The target is a plasmid stabilization protein from unclassified Planctomycetota, or possibly one domain of it: MTFYKIVIKPGAERDLKGIDMAVLPRIAGAIDGLASNPRSTNTQKIKGSAEDYRLRVGSYRILYKIYEKEKVVDVFAIKHRREAYR

The starting binder is a nanobody: EVQLVESGGGLVQPGGSLRLSCAASGFISDPGAEAWFRQAPGKEREGVSGIRTSDGSTYYADSVKGRFTISSDNAKNTVYLQMNSLRPEDTAVYYCARFGLERRDGPNVEFRVYWGKGTLVTVSS

The predicted pose of the binder on its target:
């Protein structure tokens, strides 16, 4: 079974530390799940980017890139849906 | 290697109490939160309670609020779940988990979740 290493960029690290404890375990579990399945049914490729993906978890969005050769999922933001839109 | 070992499960009558412990061994360089999950037969694993390392803030699922209490003893690297007024619907395997960030040289960190093997709680008369 192939597993991806999950790397967190500084911005996403700050986002994660600010998440309410009511949702943090669910967010953490979803991120952990990317290690074995980075392209699940809850994942959407972000329009206008070849490598950017979005995973929905309740009202939050986990934004990440997949580096297939390196087997890395690179999480660069974790935003509430009202903050994640750009 | 980080290992989490749960203990304190068992058979208890409705209305009874149990205290679960989750002891960690191994290195966790930047733990962010500790949580308890449970899984009843035929159901998905669900979050029960959690505690954030940085500020001690806590979370409880609505189904356990007022009955369960999470606490930690950082000196012993152990997290506890005090379960009071137990009900048959609390029957499940209980798992502890730790969410941590492992620093590398450079700006990025590796995200890791460590799971225990589980401890069975059965609430039945």
């Amino acid at each position: 079974m192939t597993f991806y290493k999950i790397v967190i960029k500084p911005g996403a690290e700050r986002d994660l530390k600010g998440i309410d404890m009511a949702v943090l375990p669910r967010i953490a579990g979803a991120i952990d799940g990317l290690a074995s399945n980075p392209r699940s049914t809850n994942t959407q490729k972000i329009k206008g980017s070849a490598e950017d993906y979005r995973l929905r978890v309740g009202s939050y969005r986990i934004l990440y890139k997949i580096y297939e050769k390196e087997k890395v999922v690179d999480v660069f933001a974790i935003k509430h849906r009202r903050e994640a839109y750009r | 290697e980080v290992q989490l070992v749960e203990s304190g499960g068992g058979l208890v009558q409705p209305g009874g109490s149990l205290r679960l412990s989750c002891a960690a061994s191994g290195f966790i360089s930047d733990p962010g939160a500790e949580a308890w999950f449970r899984q009843a037969p035929g159901k998905e694993r669900e979050g029960v309670s959690g505690i954030r390392t940085s500020d001690g803030s806590t979370y409880y699922a609505d189904s356990v609020k007022g009955r369960f209490t999470i606490s930690s003893d950082n000196a012993k690297n152990t997290v506890y779940l005090q379960m009071n007024s137990l009900r048959p619907e609390d029957t499940a395997v209980y798992y502890c988990a730790r969410f941590g960030l492992e620093r590398r040289d450079g700006p990025n960190v590796e995200f890791r979740v460590y799971w225990g093997k589980g401890t069975l709680v059965t609430v039945s008369s």

The site combines a target strand (K5 to I8), helical residues including E13, L16, K17, P25, A28 and D32, and a loop around M21. Numbering runs sequentially along each chain, without an antibody scheme. All structures and effects on binding here are a prediction model's guesses, presumably reasonable but not measured. Each variant is made from the incumbent, the best design so far, and compared with it.

## A33L

The binder's A33, in CDR1, rests against target M21. What does the larger side chain of A33L do?

The variant is predicted to bind about as well as the starting design, which remains the incumbent. Leucine reaches target M21, L24 and P25, and binder W115 gains a hydrogen bond to target D32. But binder F99 loses P25, so the changes may cancel.

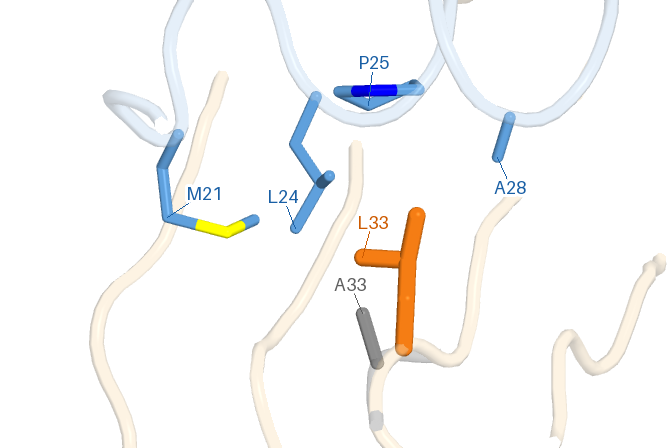
A33L beside target M21, L24, P25 and A28, with the old side chain gray, the new one orange and target residues blue. Only one of the repeated predictions is pictured each time, with dashes for its possible hydrogen bonds; the text follows the consensus of the predictions, so the two can differ.

## F99R

In CDR3, F99 lies against target P25 and A28. How does F99R fare there?

It underperforms in silico. Arginine only grazes target L16, although binder W115 again bonds to target D32. A charge is probably costly to place beside this nonpolar patch.

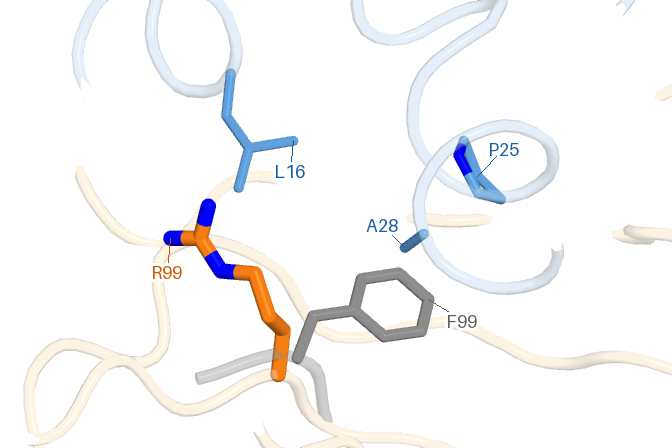
F99R with target L16, P25 and A28.

## F111N

Binder F111 makes a backbone hydrogen bond with target I6 and nestles among I6, I8, L16, A28, I31 and D32. What follows from F111N?

The variant is predicted to bind worse. It cannot be placed reliably on the target, so its contacts are unknown, but a small polar amide is presumably a poor substitute for a ring in this largely hydrophobic pocket.

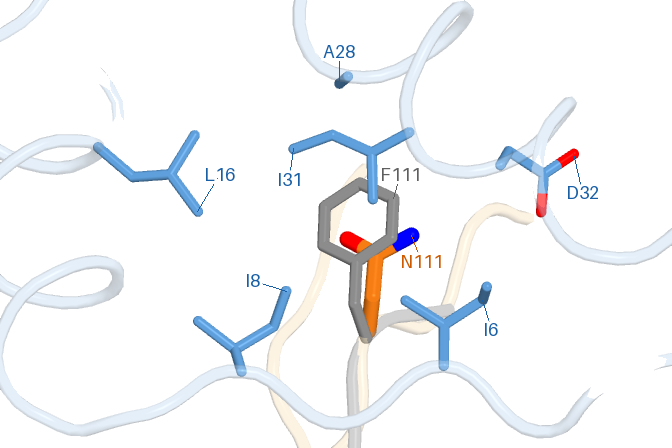
F111N with target I6, I8, L16, A28, I31 and D32.

## T58K

T58 in CDR2 just brushes target M21. Does adding a charge with T58K matter?

Predicted binding hardly moves, and the swap is not kept. Lysine has the same glancing contact, which suggests a position at the margin of the interface.

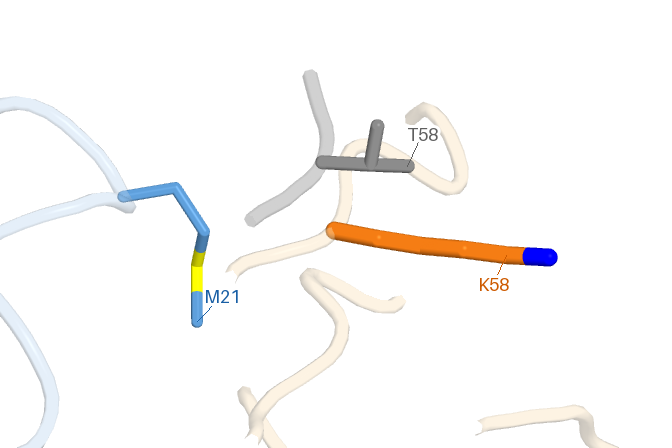
T58K near target M21.

## R52E

R52, also in CDR2, hydrogen-bonds to the backbone of target K17 and I19 and leans on M21. What happens when R52E reverses its charge?

This swap underperforms the incumbent in silico. Glutamate still touches M21, but the hydrogen bonds disappear. That is the likely cost: arginine can donate to backbone carbonyls, whereas a carboxylate cannot.

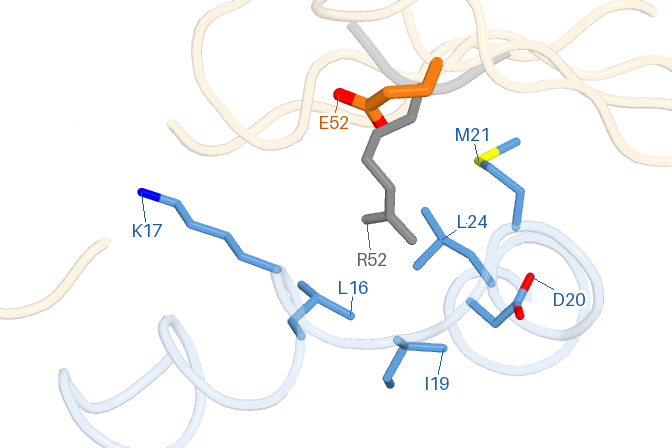
R52E with target K17, I19, M21 and their neighbors.

## A33I

Back at binder A33, next to target M21, what does the beta-branched side chain of A33I bring?

It brings a tie in silico, so alanine stays. Isoleucine touches target M21 and L24, binder W115 bonds to target D32, and binder D30 is no longer close to the like charge of target E13. These seemingly helpful changes do not explain the flat result.

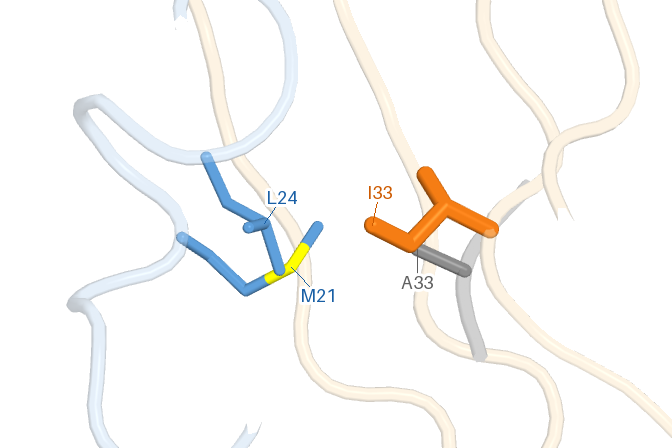
A33I beside target M21 and L24.

## F111H

Binder F111 fills the pocket between the target's strand and helices, reaching L16. How does the different ring of F111H compare?

With histidine, the design is predicted to bind worse. It keeps the backbone bond to target I6 and most pocket contacts, and adds a hydrogen bond to the backbone of A28, but loses L16. Taken with F111N, this suggests that the pocket values hydrophobic bulk over polar bonding.

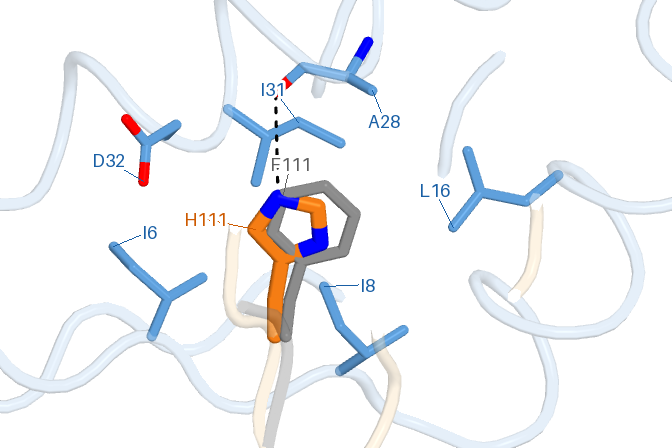
F111H among target I6, I8, L16, A28, I31 and D32.

## F99A

F99A removes the binder ring that covers target P25 and A28. How much does that change?

Very little changes in predicted binding, and the incumbent stands. Alanine makes no lasting target contact, and binder F111 loses target L16. The ring at 99 appears dispensable, so F99R probably suffers from what arginine introduces.

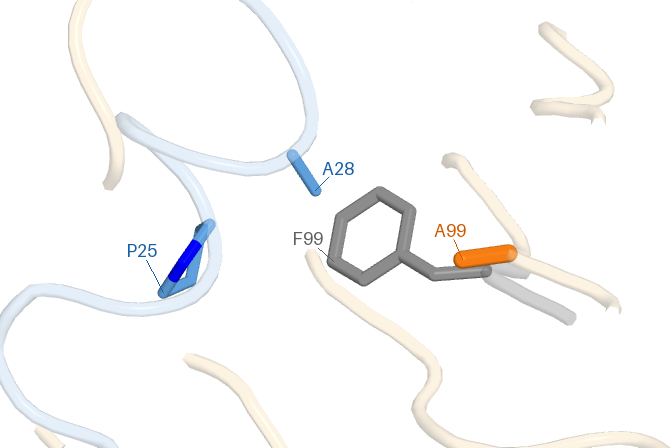
F99A with target P25 and A28.

## V109F

V109 in CDR3 touches target I8 and pairs with it backbone to backbone. What does an aromatic ring do here, in V109F?

The variant draws level in silico and is set aside. The backbone bond survives, the ring meets target E13, and binder L101 picks up I8. However, binder R103 loses its salt bridge to E13, binder F111 loses target L16, and binder R104 nears the like charge of target K5. Gains and losses plausibly balance.

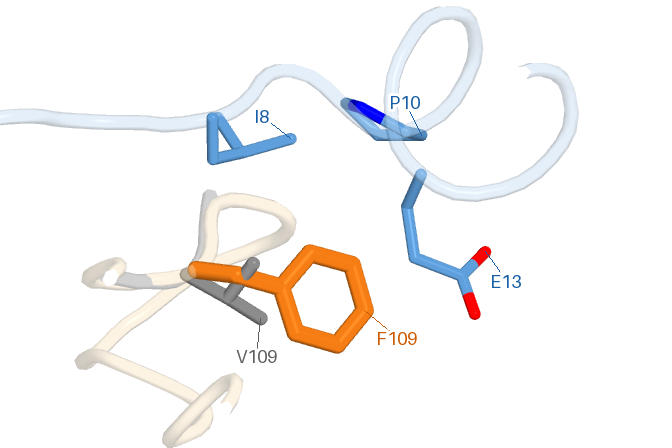
V109F with target I8, P10 and E13.

## F99S

Suppose binder F99, over target P25 and A28, becomes small and polar. Where does F99S land?

It is predicted to bind much like the incumbent, which keeps its phenylalanine. Serine, like alanine, has no persistent contact with the target. Polarity alone therefore seems acceptable, pointing to arginine's charge or length as the earlier problem.

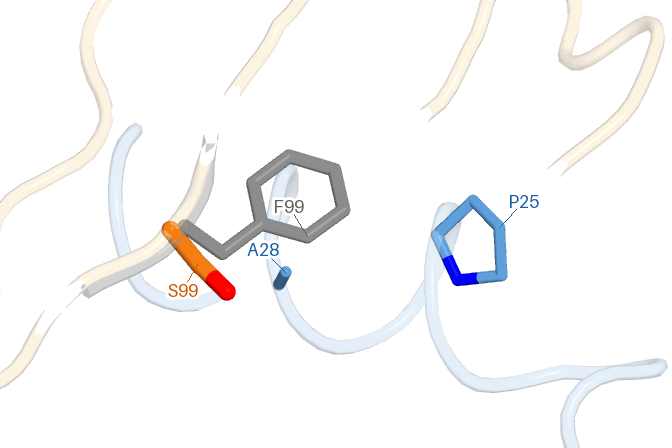
F99S with target P25 and A28.

## L101G

L101 in CDR3 sits against target E13. What if L101G removes its side chain altogether?

Computed binding is about the same, and leucine is retained. Glycine has no stable target contact. Binder V113 gains target A28 and a backbone hydrogen bond to D32, while binder V109 and F111 lose packing against I8 and D32, respectively. The loop may compensate by resettling.

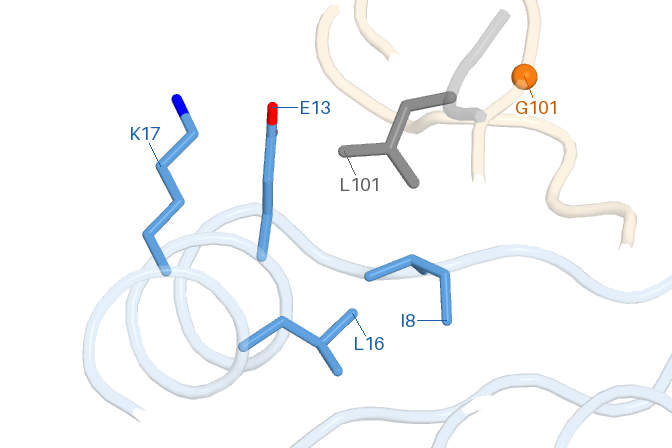
L101G with target I8, E13, L16 and K17.

## V113L

Further along CDR3, V113 touches target D32. Does one more carbon, in V113L, make a difference?

Yes: the variant is predicted to bind better and becomes the incumbent. Leucine touches the same D32, so the contacts do not explain the gain, though its longer reach may fit the helix surface more closely.

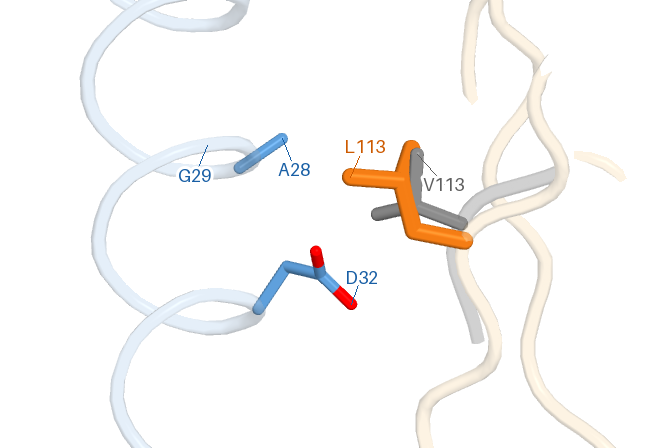
V113L beside target A28, G29 and D32.

## G32I

The binder's G32, in CDR1, has no consistent contact with the target. With L113 in place, what does G32I do?

It outperforms the incumbent in silico by a wide margin, and V113L+G32I is carried forward. Isoleucine settles against target L16 and K17. Binder L101 gains target I8 and binder L113 gains A28, while binder V109 loses packing against I8 and E13. The likely benefit is new nonpolar contact on a helix that glycine could not reach.

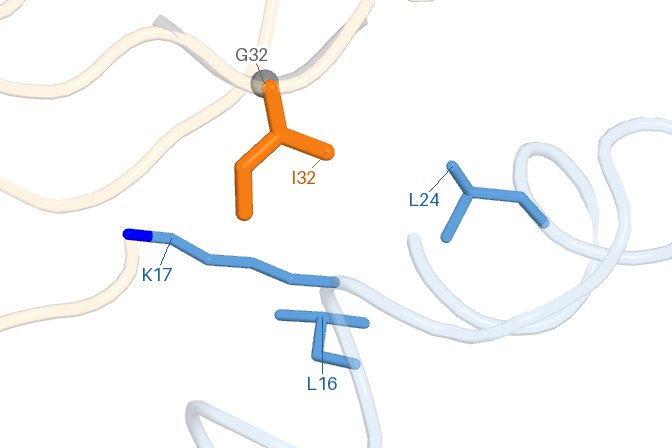
G32I with target L16, K17 and L24.

## L113R

Binder L113 now lies against target A28 and the acidic D32. How does a positive charge, through L113R, play out?

The variant is predicted to bind far worse. Arginine forms a salt bridge with D32 but gives up A28. Binder I32, A33 and A35 also lose target K17, M21 and P25, respectively, although I32 gains L24 and binder V109 regains I8 and E13. The ion pair apparently cannot repay the lost nonpolar fit and the disturbance to CDR1.

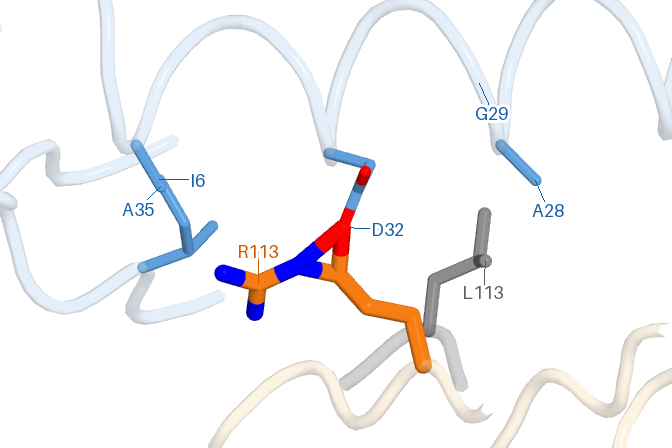
L113R with target I6, A28, G29, D32 and A35.

## E110G

Binder E110 lies alongside target K5, between the CDR3 residues that pair with the target strand. What is the effect of E110G?

It underperforms heavily in silico. Glycine only skims target I6, and binder F111 loses its backbone bond to that residue. Binder R104 approaches the like charge of target K5, binder P107 meets P10, and binder V109 replaces L101 against I8. Glycine's flexibility probably loosens the strand pairing, and losing a negative charge near K5 may add to the cost.

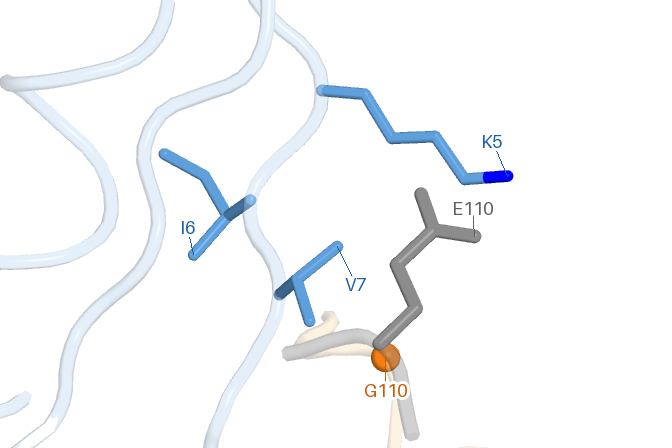
E110G beside target K5, I6 and V7.

## V109L

In the incumbent, binder V109 holds target I8 through its backbone alone. What does V109L change?

The two designs are roughly even in silico, so valine stays. Leucine keeps the backbone bond and touches target E13, while binder R103 loses both its salt bridge to E13 and its unfavorable closeness to target K17. As with V109F, this looks like an even trade around a preserved backbone bond.

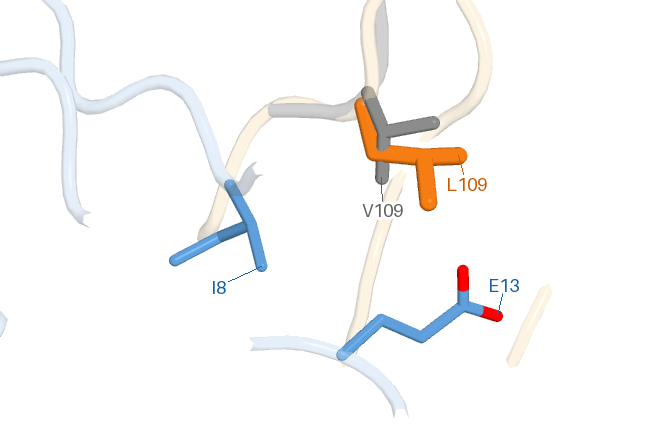
V109L with target I8 and E13.

## D30L

D30 in CDR1 sits near the like charge of target E13 and now forms a salt bridge with target K17. Which way does the uncharged D30L tip the balance?

This variant is predicted to bind much worse. Leucine finds no steady partner, and binder I32, A35 and L101 lose target K17, P25 and I8, respectively. The salt bridge seems to outweigh the repulsion, perhaps by holding CDR1 in place.

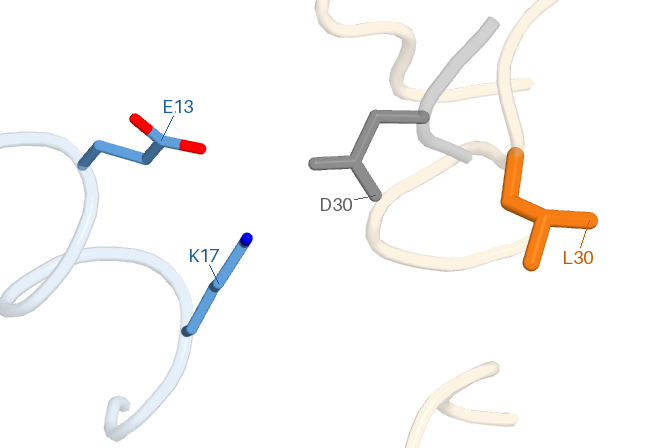
D30L with target E13 and K17.

## What the target wants

The best design overall is V113L+G32I, predicted to bind far better than the start, with a confidently modelled interface: EVQLVESGGGLVQPGGSLRLSCAASGFISDPIAEAWFRQAPGKEREGVSGIRTSDGSTYYADSVKGRFTISSDNAKNTVYLQMNSLRPEDTAVYYCARFGLERRDGPNVEFRLYWGKGTLVTVSS

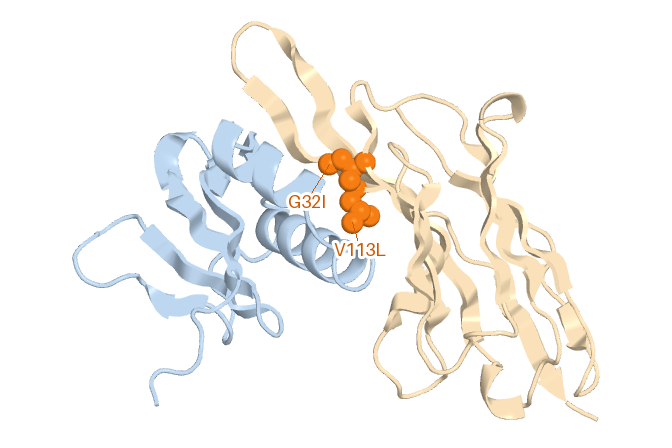
The final complex, with the target pale blue, the binder pale orange and the side chains from V113L+G32I as orange spheres.

The predictions favor a CDR3 that pairs with the target strand through the backbones of binder 109 and 111. Between them, glutamate at 110 is much preferred to glycine. At 111, phenylalanine suits the hydrophobic pocket better than the smaller, more polar histidine or asparagine.

Against the helices, they favor aliphatic side chains: isoleucine at binder 32 for target L16 and K17, and leucine at binder 113 for target A28 and D32. The polar anchors worth keeping appear to be binder D30, paired with target K17, and binder R52, donating hydrogen bonds to the target backbone.

Extra bulk at binder 33 or 109, lysine at 58, and smaller side chains at 99 or 101 make little predicted difference. The models argue against leucine at 30, glutamate at 52, and arginine at 99 or 113, even though the last of these gains a salt bridge.